Engineer: The target is a fibroblast growth factor from Cucujiformia, possibly a single domain of it: MDDGRPFGNKMQLFCQNNYNLTIKPDGEVLGTGDDTDENSHIEITPGDGPGRVRIHGVNSNLYLCFCSDGKLYGECDPSNEATIFIENFLGLYTTYASSVFPEWYVGIKKNGLPKPGYKTKLGQKATRFLPRRLT

The starting design is a 77-residue minibinder: DEEDEEEEEEIEYYEKQLEKLMRAAREFFETVSAEDRAEFREQVRFLFNYVFNQMSNRGAAPAFRRRYRRRFRELIR

In silico complex, binder last:
């Protein structure tokens, strides 16, 4: 079926801590150093306004989401408000703030585990992502 | 009306993102080594296309896109 869209926003979101943001089919979110990991293939899809996006794991068909306890997970229901993030540029990097928990940013720690939202703040390397093309 | 205000807000948003991206790219291009320039240029082109794809999904005015596409080409020469 042809939906009329010429190209998607398929990419990897490469954290400044040297991991690709990864959403596994079981809902686990982490960073991987393996650039060939299909669970790190991301599509940014439109949210409910300019600068508001959803982060879609293409292989898992799950959307990045914050739980109220601060944990990132893969959500199957994109109508969940916590799947919407506010995207901003910081240099050549992008940052993703939760639309529901505004002080929480998507982040990957130096050990590859997701950073709890309540431990994040703008300016940390963990919260800076480079959208880069799939090779 | 509300439709006009929403269109203006979307154009303003994308204009701000493109200006941020262009400024950052210009600054980094001046410091990138000669051996990394080709890869840097391709990454910046990807980022501009990323923003242009968001604009296309929201219907941003063609003249606005054409103006920034020209400025982008001059930047990455």
């Amino acid at each position: 079926m042809d939906d009329g869209r010429p190209f998607g926003n398929k990419m990897q979101l490469f954290c400044q801590n040297n991991y690709n943001l990864t959403i596994k089919p079981d809902g686990e979110v982490l960073g991987t150093g393996d650039d060939t990991d299909e669970n790190s293939h991301i599509e940014i899809t439109p949210g409910d306004g300019p600068g508001r996006v959803r982060i879609h794991g293409v292989n898992s068909n799950l959307y990045l989401c914050f739980c109220s306890d601060g944990k990132l997970y893969g959500e199957c229901d994109p109508s969940n408000e916590a799947t919407i993030f506010i995207e901003n540029f910081l240099g050549l990097y992008t940052t993703y703030a939760s639309s529901v928990f505004p002080e929480w940013y998507v982040g990957i720690k130096k050990n590859g585990l997701p950073k709890p939202g309540y431990k994040t703040k703008l300016g940390q390397k963990a919260t800076r992502f480079l959208p880069r093309r799939l090779t | 009306d509300e439709e006009d205000e929403e269109e203006e807000e979307e154009i303003e948003y994308y204009e701000k993102q493109l200006e941020k991206l262009m400024r950052a790219a210009r600054e980094f291009f001046e410091t990138v080594s000669a051996e990394d320039r080709a890869e840097f240029r391709e990454q910046v082109r990807f980022l501009f296309n990323y923003v242009f794809n968001q604009m296309s999904n929201r219907g941003a005015a063609p003249a606005f896109r054409r103006r920034y596409r020209r400025r982008f080409r001059e930047l990455i020469r």

Where does it sit?

Analyst: Two binder helices lie across the target's strands and loops. The first meets the target's Pro50, Phe89 and Leu92, while the second reaches Met11, Glu87 and the stretch from Leu130 to Arg133. Every structure and outcome here is a computed prediction, with nothing measured.

Engineer: The starting design is our baseline, and replacements are always in the binder. Glu10 and Tyr13 rest on the target's Pro50, and Tyr13 also touches Gly51 and hydrogen-bonds to the Glu87 backbone. Is the interaction likely to be reinforced by Glu10His + Tyr13Asn?

Analyst: No, likely undermined. His10 keeps the target's Pro50, but Asn13 only grazes Asn88. Losing an aromatic ring against proline may explain it, though the replacements aren't separated.

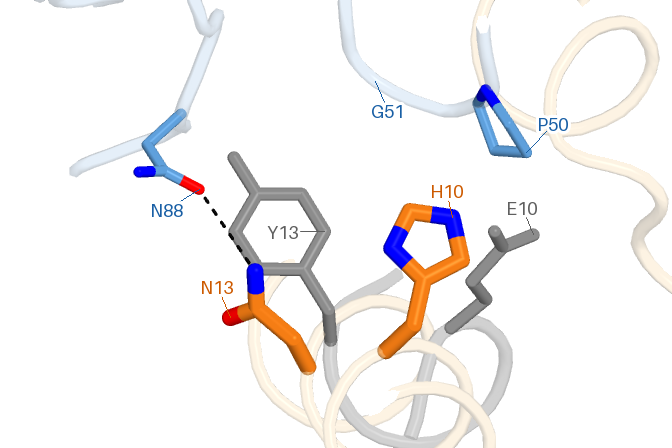
Tyr13Asn and Glu10His near the target's Pro50, Gly51 and Asn88, with the old binder laid onto the new pose; old side chains are gray, new ones orange and target residues blue. Here and below, any dashes link polar atoms that lie close in one sampled model; the discussion ignores those that don't recur across predictions.

Engineer: Gln43 lies against the target's Leu130 and Arg132 and hydrogen-bonds to the Pro131 backbone; Val51 touches Phe89. Say we engineer in Gln43Leu + Val51Ile. Gain, loss, or no real change?

Analyst: A large predicted loss, with no reliable placement of the binder. Leucine cannot make glutamine's side-chain hydrogen bond, which may matter, but Ile51 could share the blame.

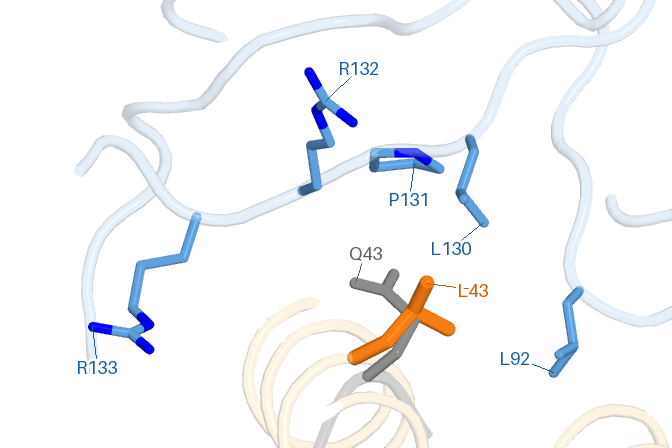
Gln43Leu with the target's Leu92 and Leu130 to Arg133.

Engineer: Glu42 grazes the target's Arg133. Tyr50 sits against Met11, Ile44 and Glu87, hydrogen-bonding to the last. What happens to binding with Glu42Gly + Tyr50Asn?

Analyst: It's predicted to be roughly unchanged, so the baseline stays. Gly42 remains marginal, and Asn50 just brushes the target's Met11 and Pro131. The contacts don't explain why losing the ring costs so little.

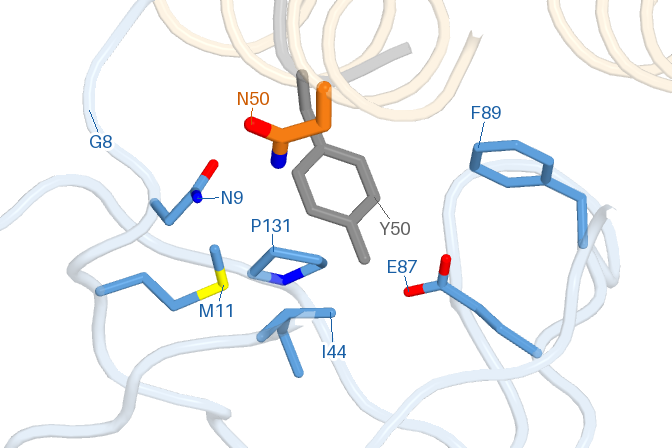
Tyr50Asn with the target's Met11, Ile44, Glu87 and Pro131.

Engineer: Glu10 touches the target's Pro50, Phe46 covers Met11 and Pro131 to Arg133, and Leu47 meets Leu92 and Pro131. Does Glu10Lys + Phe46Tyr + Leu47Ile retain less affinity than the baseline?

Analyst: Yes, it's predicted to retain less. Lys10 keeps its contact, Tyr46 trades the target's Met11 for Phe7, and Ile47 leaves both partners for Phe89. Isoleucine branches closer to the backbone and may fit this hollow less well.

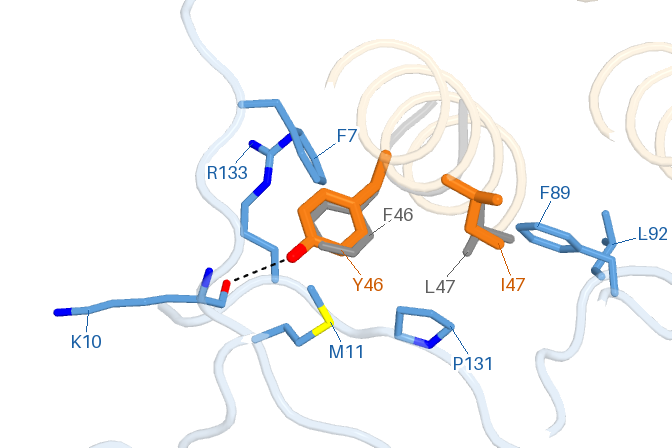
Phe46Tyr and Leu47Ile with the target's Phe7, Met11, Phe89, Leu92 and Pro131.

Engineer: Ala24 nestles against the target's Gly91 and Leu92, Gln43 bonds to the Pro131 backbone, and Tyr50 to Glu87. Does Ala24Val + Gln43Glu + Tyr50His cost us anything?

Analyst: Yes, a great deal of predicted binding, and no trustworthy pose emerges. Glutamate lacks glutamine's hydrogen-bond donor, one possible cause among the three changes.

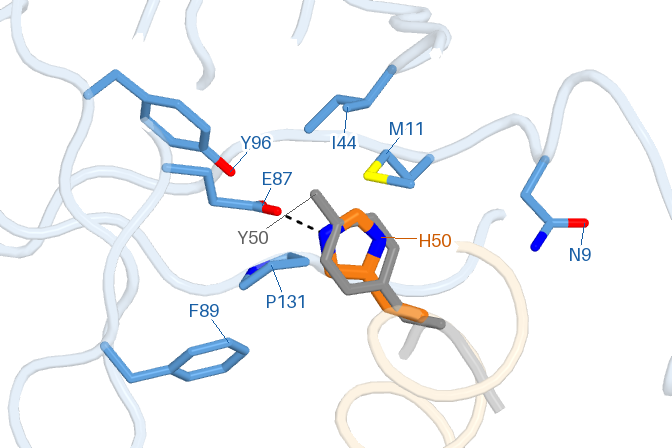
Tyr50His with the target's Met11, Ile44, Glu87 and Phe89.

Engineer: Gln17 touches the target's Phe89, Asn53 skims Asn9, and Arg58 lies along Gly49 and Pro50, bonding to the Gly49 backbone. Is the interaction likely to be reinforced by Gln17Met + Asn53His + Arg58Ala?

Analyst: No, likely undermined. Met17 keeps the target's Phe89 and His53 finds Phe7, but Ala58 has no lasting contact, and the binder's Gln54 loses its bond to Glu87. The lost polar contacts may contribute.

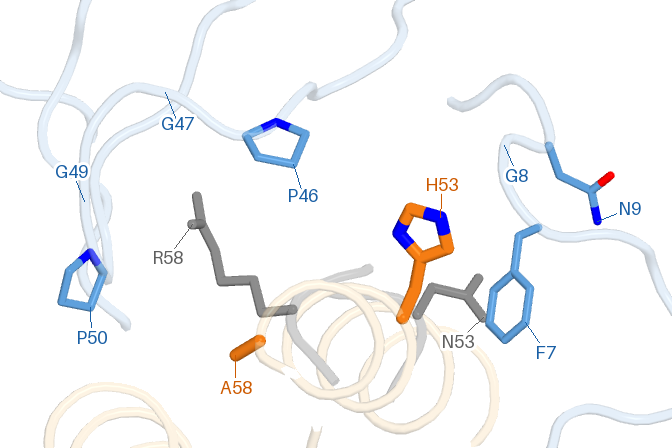
Arg58Ala and Asn53His with the target's Phe7, Asn9, Gly49 and Pro50.

Engineer: Ala25 hardly reaches the target's Leu92, and Arg58 holds the Gly49 loop. Say we make Ala25Thr + Arg58Glu. Gain, loss, or no real change?

Analyst: No real change is predicted. Thr25 stays peripheral and Glu58 lets go of the loop. Arg58 therefore looks dispensable, and its removal is unlikely to explain the previous round alone.

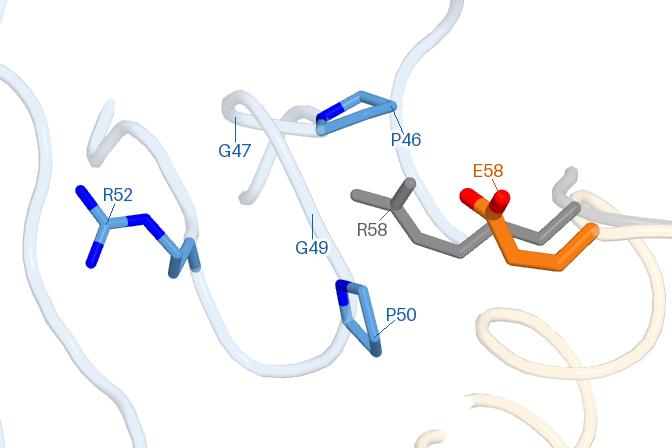
Arg58Glu beside the target's Gly49, Pro50 and Arg52.

Engineer: Ala24 is still against the target's Gly91 and Leu92, Tyr50 against Met11, Ile44 and Glu87, and Arg58 against Gly49 and Pro50. What happens with Ala24Thr + Tyr50Leu + Arg58Tyr?

Analyst: Predicted binding gets much weaker, and the pose is too uncertain to read. Threonine, like valine earlier, branches next to the backbone and might crowd the target's loop, but neither is tried alone.

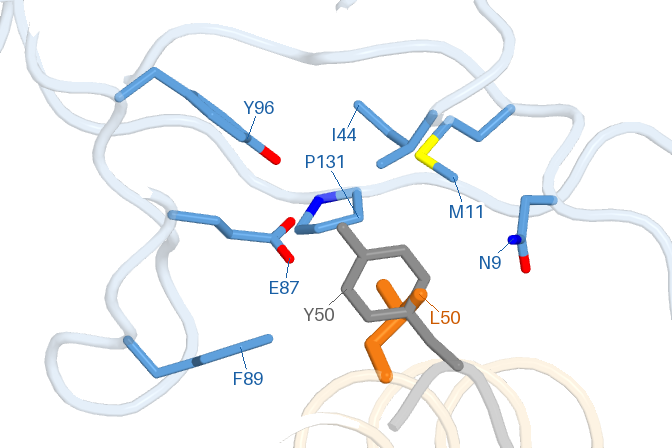
Tyr50Leu with the target's Met11, Ile44, Glu87 and Phe89.

Engineer: Phe40 touches the target's Leu92, Tyr50 bonds to Glu87, and Arg58 to Gly49. Does Phe40Trp + Tyr50Glu + Arg58Gln retain less affinity?

Analyst: Yes, less is predicted, and the binder shifts. Trp40 adds the target's Leu130, Gln58 makes no stable contact, and Glu50 bonds to Asn9 instead. A carboxylate is plausibly unwelcome near the target's acidic Glu87.

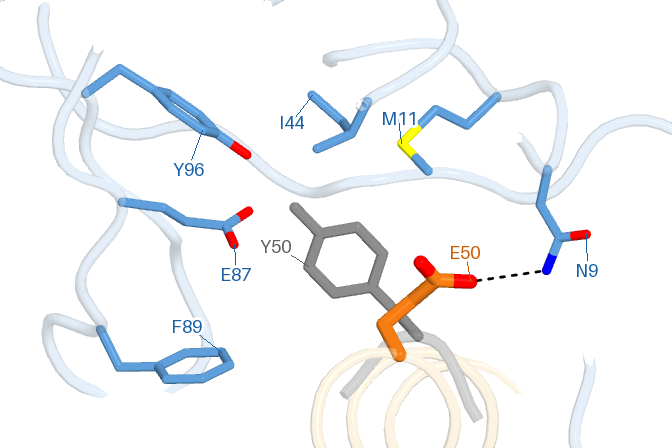
Tyr50Glu with the target's Asn9, Met11, Ile44 and Glu87.

Engineer: Leu21 rests on the target's Phe89, and Ala24 on Gly91 and Leu92. Does Leu21Ile + Ala24Leu cost us anything?

Analyst: No, predicted binding holds, and the baseline stays. Ile21 disengages and Leu24 keeps only the target's Gly91. The pose moves, bringing the binder's Tyr13 onto Phe89 and Tyr14 into a bond with Glu87, which may compensate. So position 24 can take a larger residue.

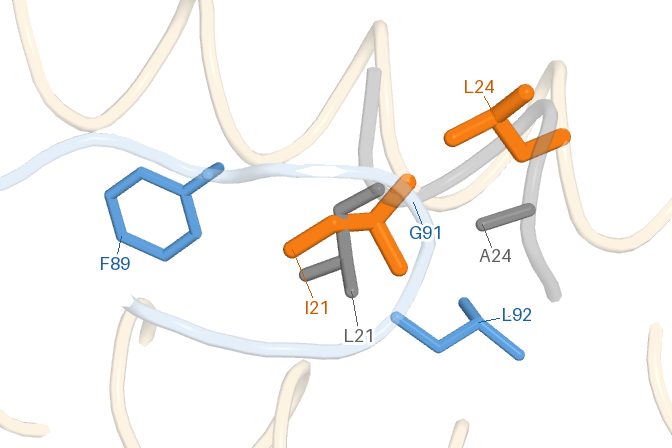
Ala24Leu and Leu21Ile with the target's Phe89, Gly91 and Leu92.

Engineer: Leu47 sits between the target's Leu92 and Pro131, and Tyr50 among Met11, Ile44 and Glu87. Is the interaction likely to be reinforced by Leu47Gln + Tyr50Trp?

Analyst: No, likely badly undermined. In a shifted pose, Gln47 touches the target's Phe89 and Pro131 and bonds to the Leu92 backbone. Trp50 meets Phe7 and Ile44 and still bonds to Glu87. I suspect the polar amide in hydrophobic surroundings, since burying it means shedding water.

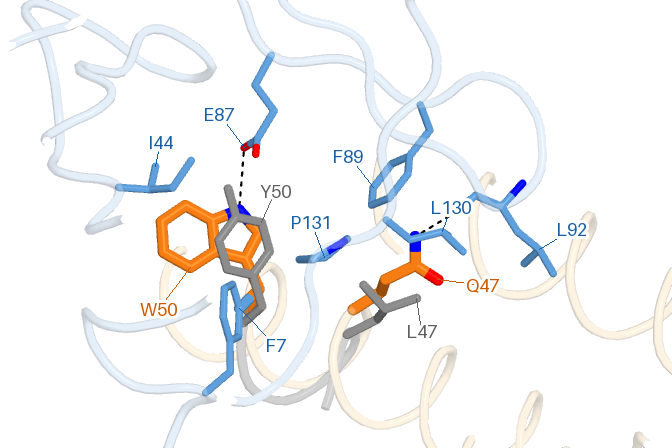
Tyr50Trp and Leu47Gln with the target's Phe7, Glu87, Phe89, Leu92 and Pro131.

Engineer: Phe46 covers the target's Met11 and Pro131 to Arg133, and Val51 touches Phe89. Say we make Phe46Gln + Val51Trp. Gain, loss, or no real change?

Analyst: A predicted loss. Trp51 reaches the target's Glu87 as well as Phe89, but Gln46 merely skims the surface, and the binder's Gln43 and Gln54 lose hydrogen bonds. Reduced nonpolar cover or tryptophan's bulk could be responsible.

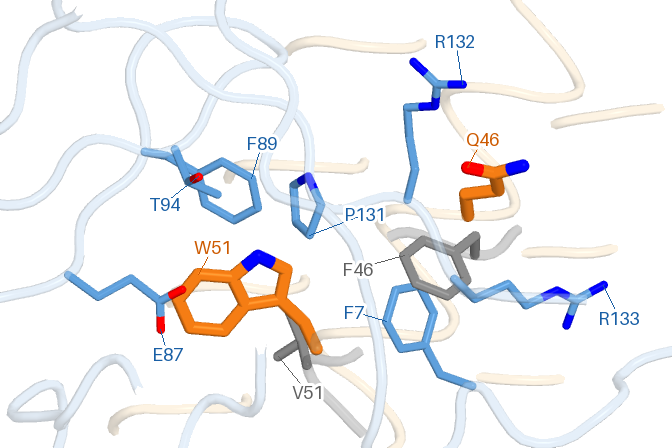
Phe46Gln and Val51Trp with the target's Glu87, Phe89 and Pro131 to Arg133.

Engineer: Lys20 brushes the target's Asn88 and Phe89, Asn57 brushes Arg5 and Pro46, and Tyr50 holds Met11, Ile44 and Glu87. What happens with Lys20Asn + Tyr50Trp + Asn57Tyr?

Analyst: Nothing much is predicted, so we keep the baseline. Asn20 stays marginal, Tyr57 lies on the target's Phe7 and Pro46, and Trp50 keeps tyrosine's contacts while adding Phe7 and Phe89. Tryptophan seems tolerated, which points toward Leu47Gln in the earlier pairing.

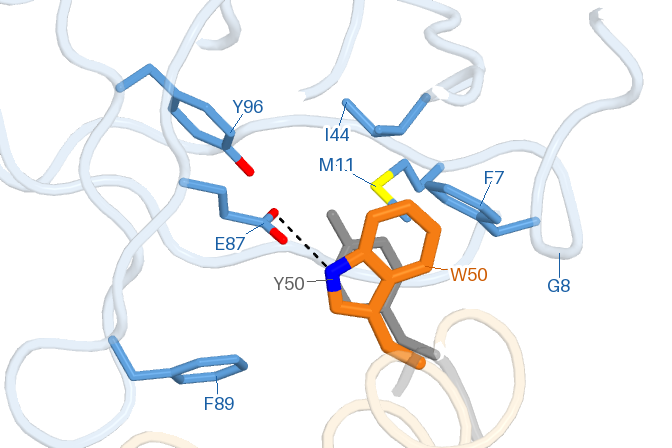
Tyr50Trp with the target's Phe7, Met11, Ile44, Glu87 and Phe89.

Engineer: Asn53 just reaches the target's Asn9, and Ser56 has no regular partner. Does Asn53Asp + Ser56Asn retain less affinity?

Analyst: No, it's predicted to hold more, and becomes the baseline. Asp53 forms a salt bridge with the target's Arg5, touches Phe7 and bonds to the Gly8 backbone. Asn56 stays out of contact, so the charge pairing is the likelier cause, though it isn't isolated.

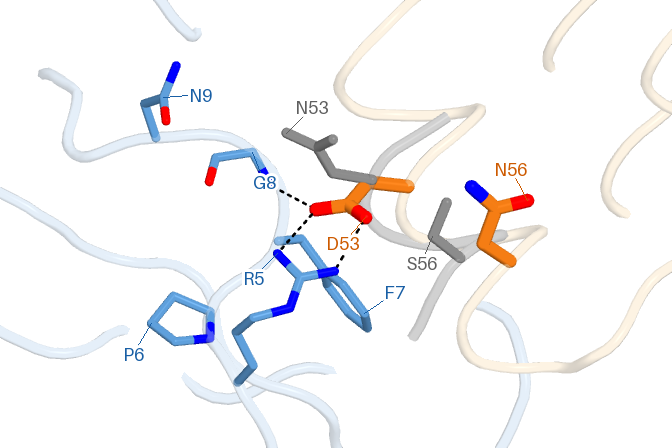
Asn53Asp and Ser56Asn near the target's Arg5, Phe7 and Gly8.

Engineer: Phe40 touches the target's Leu92, Phe46 covers Met11 and Pro131 to Arg133, and Asn49 has no settled contact. Does Phe40Ile + Phe46Ile + Asn49Gln cost us anything?

Analyst: No, it gains predicted binding, and all three carry forward. The pose shifts: Ile40 keeps the target's Leu92, Ile46 meets Leu130 and Arg132, and the longer Gln49 reaches Arg133. The binder's Tyr14 bonds to Glu87. Smaller hydrophobic side chains may let the helices settle better.

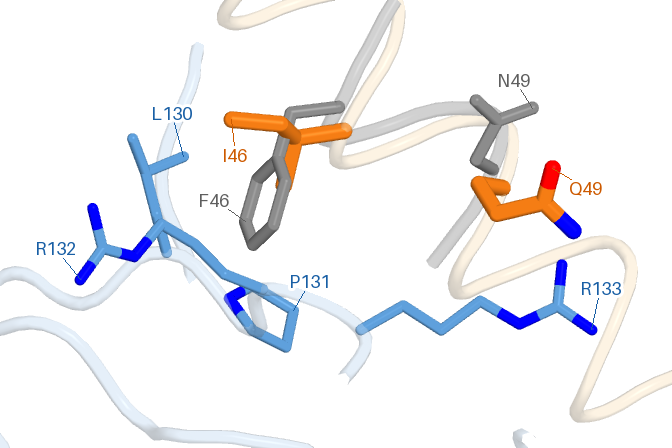
Phe46Ile and Asn49Gln with the target's Leu130 to Arg133, the old binder laid onto the new pose.

Engineer: Glu9 grazes the target's Pro50, and Glu42 now has no consistent partner. Is the interaction likely to be reinforced by Glu9Ala + Glu42Arg?

Analyst: Yes, likely reinforced, making this the baseline. Ala9 remains marginal and Arg42 sits near the target's like-charged Arg132, so neither contact explains it. The benefit may be indirect: the binder's Tyr13 gains a bond to Glu87, and Gln17 gains bonds to Asn88 and the Phe89 backbone.

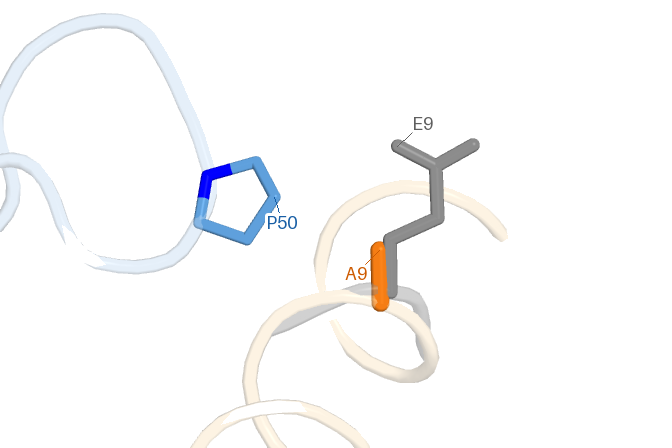
Glu9Ala beside the target's Pro50.

Engineer: Glu10 touches the target's Pro50, and Gln17 has those new bonds. Gln43 now lies on Leu92 and Leu130 and bonds to Tyr93. Say we make Glu10Arg + Gln17Ala + Gln43Leu. Gain, loss, or no real change?

Analyst: A large predicted loss, without a dependable pose. Neither alanine nor leucine can make the glutamines' side-chain hydrogen bonds, a plausible cause, although Arg10 isn't cleared.

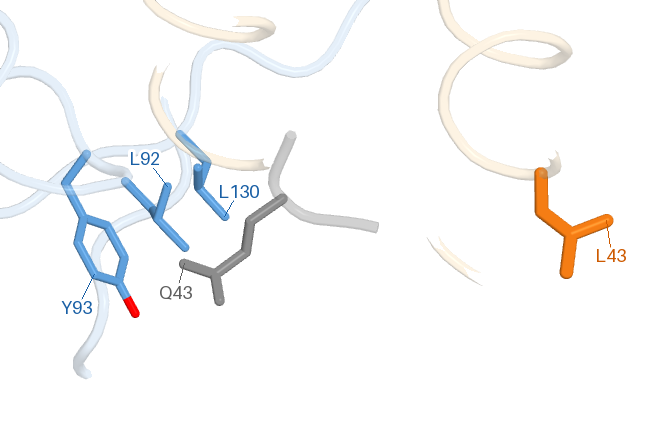
Gln43Leu with the target's Leu92, Tyr93 and Leu130, the variant laid onto the earlier design's pose.

Engineer: Leu21 now rests on the target's Leu92, which Val44 only brushes. What happens with Leu21Val + Val44Ala?

Analyst: Predicted binding gets weaker. Both new side chains make only glancing contact, and the bonds recently gained by the binder's Tyr13 and Gln17 disappear. Trimming both may leave the target's Leu92 loosely covered.

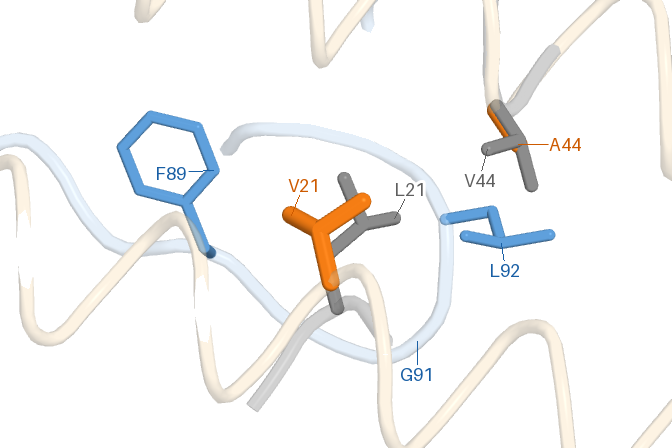
Leu21Val and Val44Ala with the target's Phe89, Gly91 and Leu92.

Engineer: Which design comes out best?

Analyst: The one carrying Glu9Ala + Phe40Ile + Glu42Arg + Phe46Ile + Asn49Gln + Asn53Asp + Ser56Asn. It's predicted to bind far better than the start, with a confidently modelled interface: DEEDEEEEAEIEYYEKQLEKLMRAAREFFETVSAEDRAEIRRQVRILFQYVFDQMNNRGAAPAFRRRYRRRFRELIR

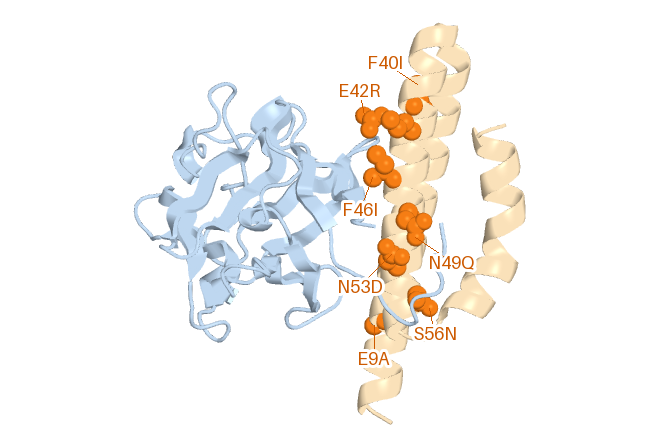
The whole final complex, with the target pale blue, the binder pale orange and side chains that differ from the start as orange spheres.

Engineer: So what does this target want?

Analyst: The predictions favor hydrophobic cover over the target's Phe89, Leu92, Leu130 and Pro131, supplied by the binder's Leu21, Phe28, Ile40, Ile46, Leu47 and Val51. Around it, they favor hydrogen bonds from the binder's Tyr13, Tyr14 and Tyr50 to Glu87, from Gln17 and Lys20 to Asn88 and the Phe89 backbone, and from Gln43 to Tyr93. An acid at binder position 53 suits the nearby target arginines, pairing first with Arg5 and finally with Arg133. Binder positions 50 and 58 tolerate some change.

They argue against replacing the binder's Gln43 or Leu47, putting valine or threonine at 24, a polar residue at 46 or an acid at 50, and shrinking 21 and 44 together. Each warning comes from combined replacements, so the blame on any single position remains an inference.